Designing an antibody Fv against a Deinococcus rhodanese-related sulfurtransferase

Target sequence: MTDPASSPAAWPFGPDVTIVDIRAQELRFREPLEKLLANPVVPMSLERIEKKNHGLSGRVVVVCEVGLRSNVAAMYLRADGLDAEHLPGGARALRRDSLT

Starting Fv, with each chain numbered sequentially: VH: QVQLQESGPGLVKPSETLSLTCTVSGGSISSKLWSWVRQPPGKGLEWIGYILPGNLAFYNPSLKSRLTISVDMSKSQFSLTLSSATAADTAVYYCARLSHLGSSLVFDYWGQGTLVTVSS VL: DIVMTQSPLSLPVTPGEPASISCRSSQSLLEDDDKYGLAWYLQKPGQSPQLLIYLNSKRASGVPDRFSGSGSGTDFTLKISRVEAEDVGVYYCMQDLQFPLTFGQGTRLEIK

A model of the two together, with the target as the first chain:
């Protein structure tokens, strides 16, 4: 379910950013962010971001499960010149709010 | 082989600024996360903060209001300043590299540590 | 902040015997897919800390296989199958689930 009208209250970034999902593939498939948000979602690894092997541009928000690793990833992307932020509390917090 | 070495005054007066420098050798300082960790005498370890060169620092909230971490790329050094020092800031200070192992964030290289005493 | 609590704080061990150190977190350290954001460090006398275990159960490079980590949720254990004299020091658990990174208070392992 990707209905924008049901966007979780914990998503402060609006529709005009690309989500960079750095969670493991199994979790990305089991709990896809596409069911929670209408934003474009690009899978990526923290390792590729650290090594500047990412190809990302524009305004992005990095998401991991709990918010720690995405904070680090966003710092790497900002050092590469992107307008990058991370979601505090990660996808877990997003799912928690979407159930209430 | 990456090596880290702390330097700076071992004695700081109360209310003054504690300042330390870590010199990184045997590897590039760029594109790595560089951190400070401290250990009060006879006590455990406390993470202080880290910096990614490019002026992107992240601080422990308990210290954030007094803390600055900075990098000098030309000298291959990163530094710590902690203003308004008190006796509670007496500790061995370590610089360390923060690295990813899989999804884990760990300290893989440490300096030797330097004792800083905050006393009259 | 996630509080990390270790027990025992002091652990005297006879050489050649096993040792077990407990670490408890104030909240689950589960990150994803049965991965726990927990590491163990050893600080030998007069030395800087060194990484022993990351992701709860994976040994860092060069760490002997007598060291193993296990646990889940909020309860974690470091085991040494046969303690050697070089294992003396203070053992710290650390969580890397949330910032700030936090350590347990340490367990001092001594040979009796």
């Amino acid at each position: 379910m990707t209905d924008p009208a049901s966007s979780p209250a914990a998503w402060p970034f609006g529709p005009d950013v690309t989500i960079v999902d750095i969670r493991a593939q199994e979790l990305r498939f089991r709990e896809p962010l596409e069911k929670l948000l209408a934003n474009p979602v690009v899978p990526m690894s923290l390792e590729r971001i650290e090594k500047k092997n990412h190809g990302l541009s524009g305004r992005v928000v990095v998401v991991c499960e709990v918010g720690l690793r995405s904070n680090v990833a966003a710092m790497y992307l900002r050092a590469d010149g992107l307008d990058a932020e991370h979601l505090p509390g990660g996808a877990r917090a997003l799912r928690r709010d979407s159930l209430t | 082989q990456v090596q880290l070495q702390e330097s700076g005054p071992g004695l700081v007066k109360p209310s003054e600024t504690l300042s330390l420098t870590c010199t990184v050798s045997g590897g590039s300082i760029s594109s790595k996360l560089w951190s400070w960790v401290r250990q009060p005498p006879g006590k455990g370890l406390e993470w202080i903060g880290y910096i990614l060169p490019g002026n992107l620092a992240f601080y422990n909230p308990s210290l954030k209001s007094r803390l600055t971490i900075s990098v000098d790329m030309s000298k291959s050094q990163f530094s710590l300043t902690l203003s308004s020092a008190t006796a509670a800031d007496t500790a061995v200070y370590y610089c360390a590299r923060l690295s990813h192992l899989g999804s884990s964030l760990v300290f893989d290289y440490w300096g030797q540590g330097t004792l800083v005493t905050v006393s009259s | 902040d996630i509080v990390m609590t270790q027990s025992p704080l002091s652990l005297p061990v006879t050489p050649g015997e096993p040792a077990s150190i407990s670490c408890r977190s104030s909240q689950s350290l589960l990150e994803d897919d049965d991965k726990y954001g927990l590491a163990w460090y050893l600080q030998k006398p007069g030395q800087s800390p060194q990484l022993l275990i990351y992701l709860n159960s994976k040994r860092a490079s060069g760490v002997p296989d007598r060291f193993s980590g296990s646990g889940s949720g909020t309860d974690f254990t470091l085991k040494i199958s046969r303690v050697e004299a070089e294992d003396v020091g203070v053992y710290y658990c650390m969580q890397d689930l949330q910032f700030p990174l936090t350590f347990g208070q340490g367990t001092r392992l001594e040979i009796k």

All structures and binding outcomes here are predictions from modelled interfaces, not measurements.

1. Q: Light-chain L97, in CDR-L3, packs against target V66. Can a candidate with L to F at position 97 out-bind the parent sequence? A: No, it is predicted to fall far short. No reliable pose emerges, so its contacts are unknown. A rigid aromatic ring may fit poorly beside this target loop.

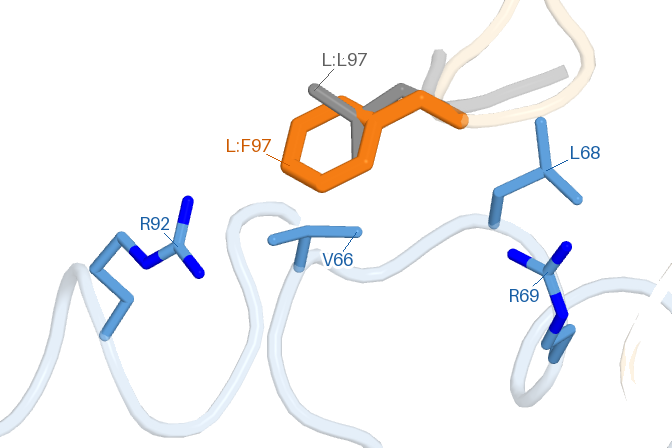
Light-chain L to F at position 97, overlaid on the parent pose near target V66, L68, R69 and R92, with the old side chain gray, the new one orange and target residues blue. Here and below, any dashes link polar atoms that lie close in one sampled model; the description keeps to bonds found in a majority of the models.

2. Q: Heavy-chain L105, in CDR-H3, rests on target L68. Could L to E at position 105 weaken the interaction? A: Yes, it is predicted to weaken it greatly. The complex cannot be modelled with confidence. Burying a carboxylate against leucine would probably cost hydration and sacrifice nonpolar packing.

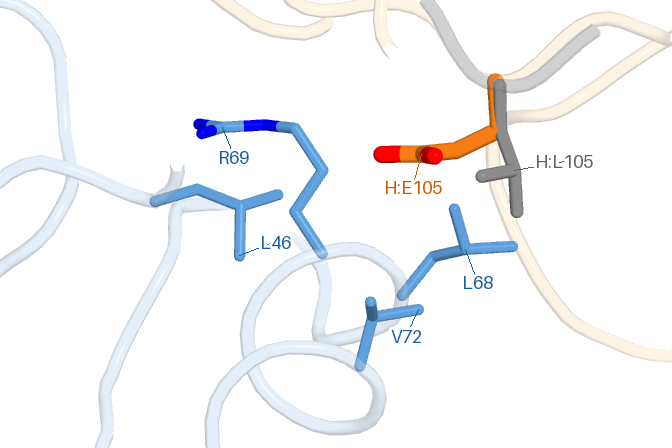
Heavy-chain L to E at position 105, with target L46, L68, R69 and V72.

3. Q: Heavy-chain K32, in CDR-H1, grazes target E50. With K to F at position 32, would you call the result a stronger or weaker binder? A: Weaker, by prediction, and its placement is uncertain. Losing a positive charge near the glutamate may matter, though so faint a contact explains little.

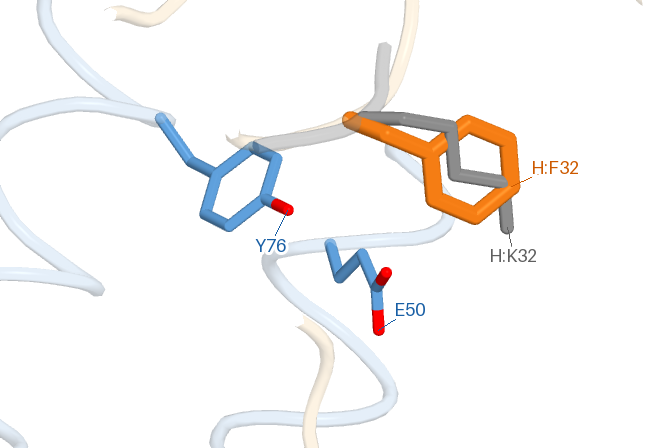
Heavy-chain K to F at position 32, with target E50 and Y76.

4. Q: Light-chain L97 lies against target V66. Is a candidate with L to S at position 97 likely to gain or lose affinity? A: It is expected to lose a great deal. No dependable pose is found. Serine is small and polar, and presumably leaves the valine without a hydrophobic partner.

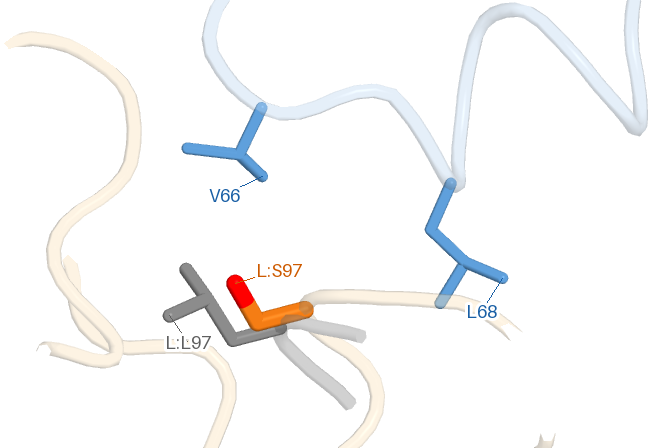
Light-chain L to S at position 97, with target V66 and L68.

5. Q: Light-chain F99, in CDR-L3, packs against target L68 and N71. What happens to affinity when F to Q at position 99 is introduced? A: Predicted affinity holds steady, and the parent sequence stays. Q99 still meets L68 but no longer packs on N71, and light-chain E31 loses its backbone hydrogen bond to target R92. The ring appears dispensable, perhaps because glutamine's methylenes cover enough of L68.

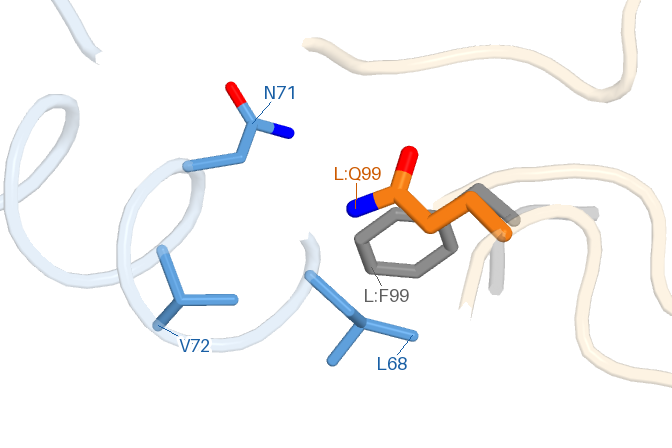
Light-chain F to Q at position 99, with target L68, N71 and V72.

6. Q: Heavy-chain L33, in CDR-H1, only brushes target V72 and Y76. Can a candidate with L to N at position 33 out-bind the parent sequence? A: No, its computed binding is far poorer, with no trustworthy pose. Such light contacts hardly account for that. The leucine may support the neighbouring loops or shield a nonpolar patch in a way asparagine cannot.

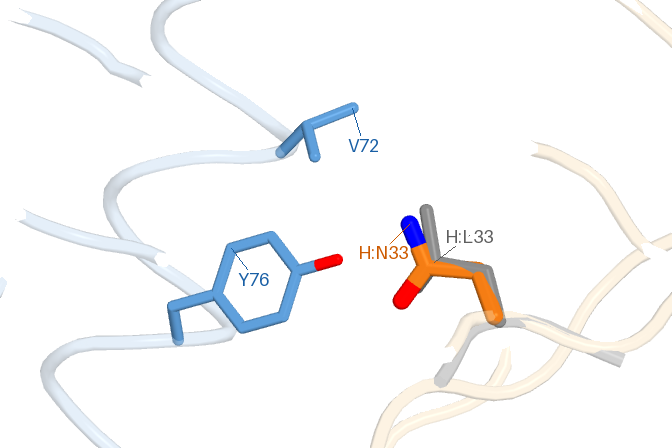
Heavy-chain L to N at position 33, overlaid on the parent pose near target V72 and Y76.

7. Q: Heavy-chain H100, in CDR-H3, sits against target L46 and E50. Could H to R at position 100 weaken the interaction? A: Unlikely; it is predicted to strengthen it, and this candidate becomes the parent sequence. R100 packs on target L46 and E47 and forms salt bridges with E47 and E50. A long, positively charged side chain suits this acidic helix, apparently outweighing the like charge of nearby target K51 and the loss of heavy-chain S103's packing on target R69.

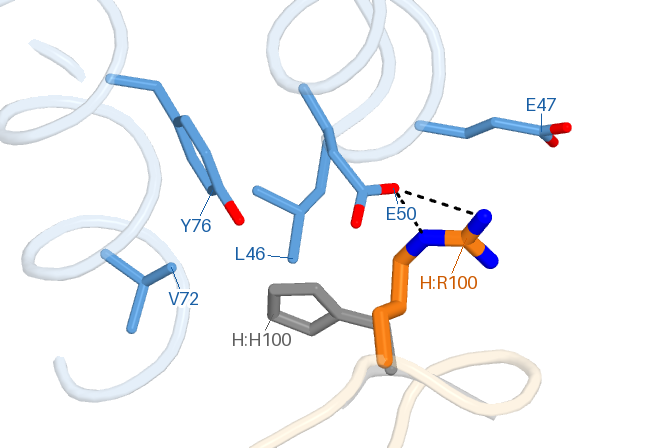
Heavy-chain H to R at position 100, with target L46, E47, E50, V72 and Y76.

8. Q: Heavy-chain L105 packs on target L68. Would L to D at position 105 give a stronger or weaker binder? A: Much weaker, as modelled, and without a credible pose. Both acidic substitutions fare badly here even though target R69 is nearby, which suggests that the site needs nonpolar cover more than a negative charge.

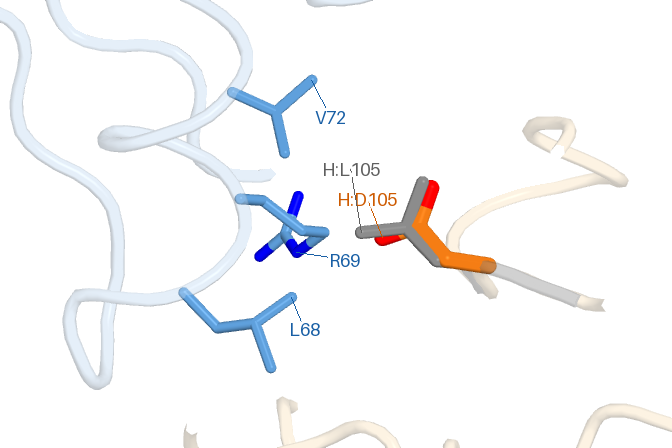
Heavy-chain L to D at position 105, overlaid on the parent pose near target L68, R69 and V72.

9. Q: Light-chain E31, in CDR-L1, now packs on target R69, forms a salt bridge with it, and has a backbone hydrogen bond to target R92. Is E to D at position 31 likely to gain or lose affinity? A: Likely neither; predicted affinity holds, and E31 is kept. D31 retains only the salt bridge. Light-chain D33 gains packing on target A24 but loses its salt bridge with target R30. The preserved charge may matter more than side-chain length.

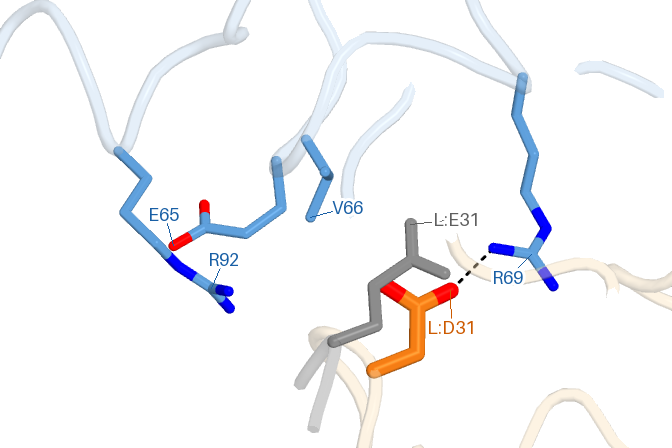
Light-chain E to D at position 31, with target E65, V66, R69 and R92.

10. Q: Heavy-chain L52, in CDR-H2, packs against target M75 and Y76. What happens to affinity with L to W at position 52? A: Predicted affinity falls. W52 keeps Y76 and reaches target A79 but leaves M75. New packing elsewhere does not compensate: heavy-chain Y50 on target V72, heavy-chain F58 on target N71, and light-chain Q98 on target V66. The indole is probably too large to nestle against the methionine.

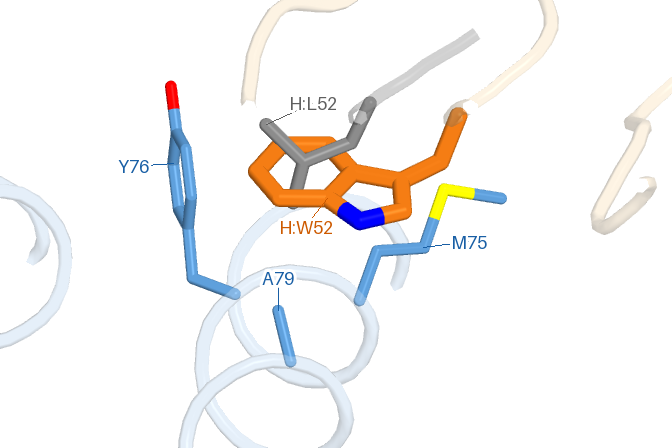
Heavy-chain L to W at position 52, with target M75, Y76 and A79.

11. Q: Light-chain F99 contacts target L68 and N71. Can a candidate with F to L at position 99 out-bind the parent sequence? A: Yes, it is predicted to, and the substitution is carried forward. L99 keeps the same partners, while heavy-chain L33 gains packing on target M75 and heavy-chain F58 on target N71 and M75. Leucine may let the heavy chain settle closer while preserving the nonpolar character that glutamine gives up.

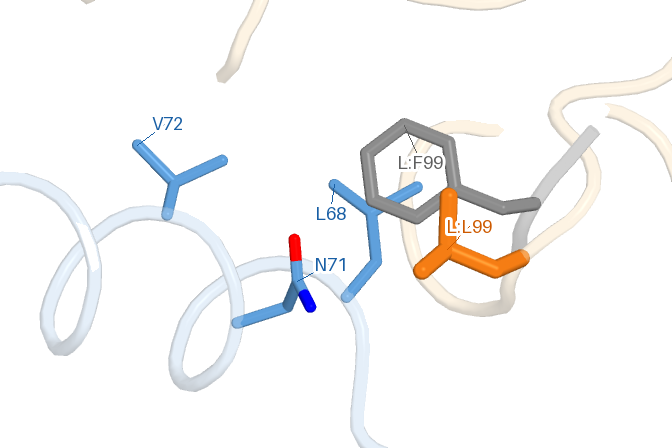
Light-chain F to L at position 99, with target L68, N71 and V72.

12. Q: Heavy-chain L52 still rests on target M75 and Y76. Could L to Y at position 52 weaken the interaction? A: Yes, the prediction is that it does. Like tryptophan, Y52 trades M75 for target A79. Heavy-chain L33 and N55 also lose their hold on M75, including N55's hydrogen bond to its backbone. Heavy-chain Y50 gains target V72 and heavy-chain L56 gains target M75 and R78, but a large ring again seems to disturb the fit around the methionine.

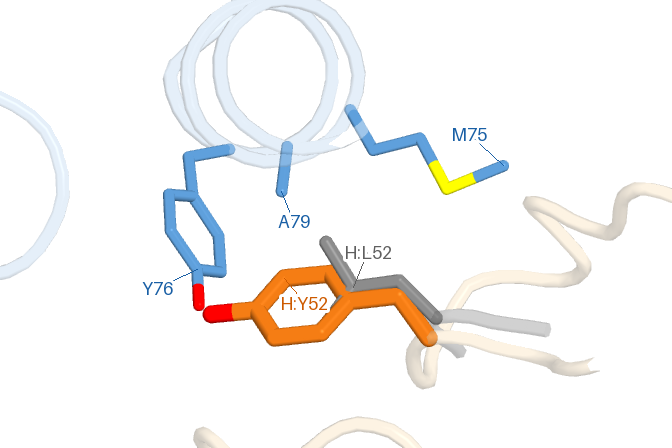
Heavy-chain L to Y at position 52, with target M75, Y76 and A79.

13. Q: Light-chain L97 packs on target V66 and now shares a backbone-to-backbone hydrogen bond with target L68. Would L to I at position 97 make a stronger or weaker binder? A: Stronger, by prediction, so this becomes the parent sequence. I97 preserves both interactions, and light-chain E31 gains a hydrogen bond to the backbone of target E65. Isoleucine keeps leucine's size and hydrophobicity, and its branching near the backbone may steady the loop.

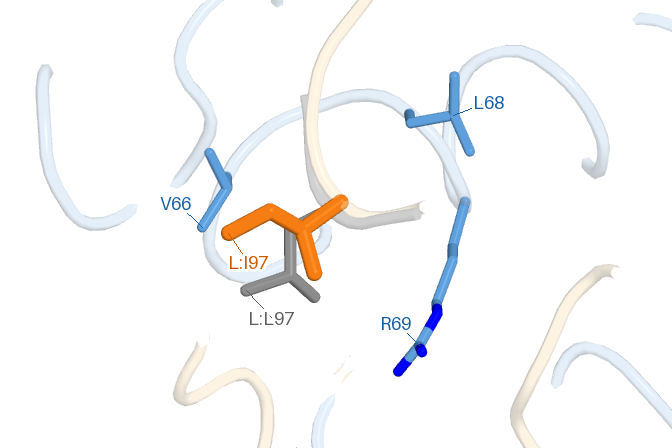
Light-chain L to I at position 97, with target V66, L68 and R69.

14. Q: Light-chain I97 packs on target V66 and bonds to the backbone of target L68. Is I to Y at position 97 likely to gain or lose affinity? A: It is expected to lose affinity. Y97 still touches V66 and hydrogen-bonds to target R92, but the L68 bond disappears. Light-chain E31 also loses its bond to target E65, light-chain Q98 its packing on V66, and heavy-chain L105 its packing on target R69. As with phenylalanine, the ring is probably too bulky, though the hydroxyl may soften the penalty.

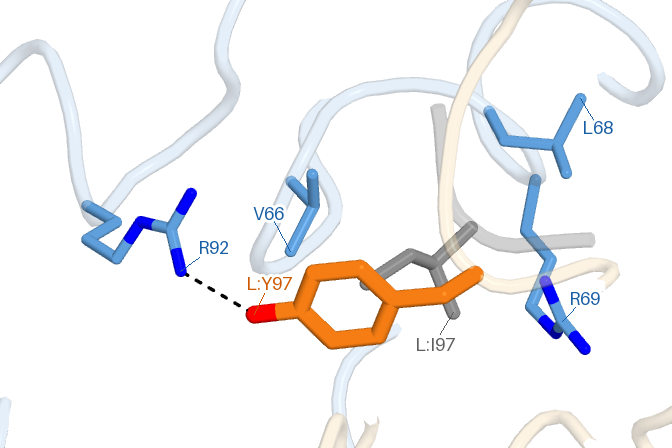
Light-chain I to Y at position 97, with target V66, L68, R69 and R92.

15. Q: Light-chain G37, in CDR-L1, makes only glancing contact with target R69. What happens to affinity with G to Y at position 37? A: Computed affinity falls sharply. Y37 packs on R69 and light-chain D32 on target L27, but heavy-chain L105 loses target R69 and V72. Light-chain E31 loses its bond to target E65, and light-chain D34 approaches the like charge of target E26. Glycine probably leaves room that the arginine and surrounding loops need.

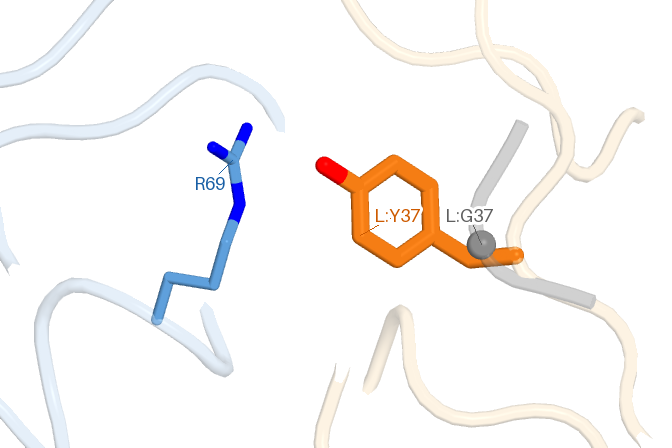
Light-chain G to Y at position 37, with target R69.

16. Q: Heavy-chain L56, in CDR-H2, now just skims target M75. Can a candidate with L to Y at position 56 out-bind the parent sequence? A: No, the prediction is a tie, and L56 stays. Y56 packs on target R78, but this position seems peripheral enough to accept a ring without benefiting from it.

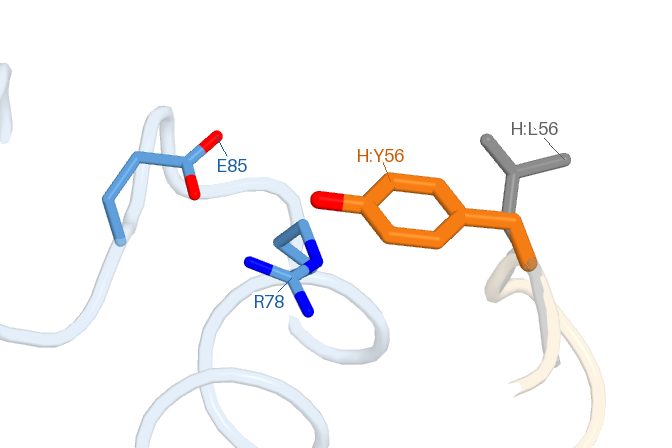
Heavy-chain L to Y at position 56, with target R78 and E85.

The best design is candidate 13, which combines heavy-chain H to R at position 100 with light-chain F to L at position 99 and L to I at position 97. Its interface is modelled with confidence, and it is predicted to bind far better than the starting Fv.

Final sequence: VH: QVQLQESGPGLVKPSETLSLTCTVSGGSISSKLWSWVRQPPGKGLEWIGYILPGNLAFYNPSLKSRLTISVDMSKSQFSLTLSSATAADTAVYYCARLSRLGSSLVFDYWGQGTLVTVSS VL: DIVMTQSPLSLPVTPGEPASISCRSSQSLLEDDDKYGLAWYLQKPGQSPQLLIYLNSKRASGVPDRFSGSGSGTDFTLKISRVEAEDVGVYYCMQDIQLPLTFGQGTRLEIK

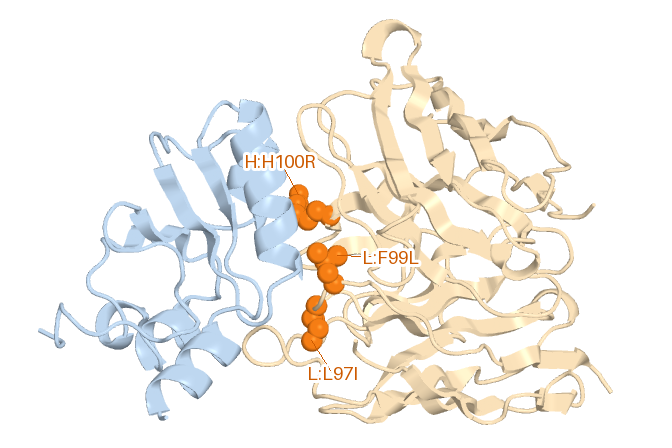
The final complex, with the target pale blue, the binder pale orange and the side chains that differ from the start as orange spheres.

The predictions favor medium-sized aliphatic side chains along the target surface from V66 to Y76. That means isoleucine at light-chain 97 against target V66, and leucine at light-chain 99 and heavy-chain 105 around target L68. Leucine also suits heavy-chain 33 and 52, which cover target V72, M75 and Y76, with heavy-chain Y50, N55 and F58 adding contacts around target N71 and M75.

Around this core, the predictions favor complementary charge: arginine at heavy-chain 100 facing target E47 and E50, and acidic residues at light-chain 31 and 96 near target R69. Light-chain 31 accepts either acid, and heavy-chain 56 accepts leucine or tyrosine.

They disfavor aromatic rings at light-chain 37 and 97 and heavy-chain 32 and 52, acids at heavy-chain 105, and small polar residues at heavy-chain 33 and light-chain 97. A larger side chain's new contact is seldom worth having if it displaces the packing and backbone hydrogen bonds around it.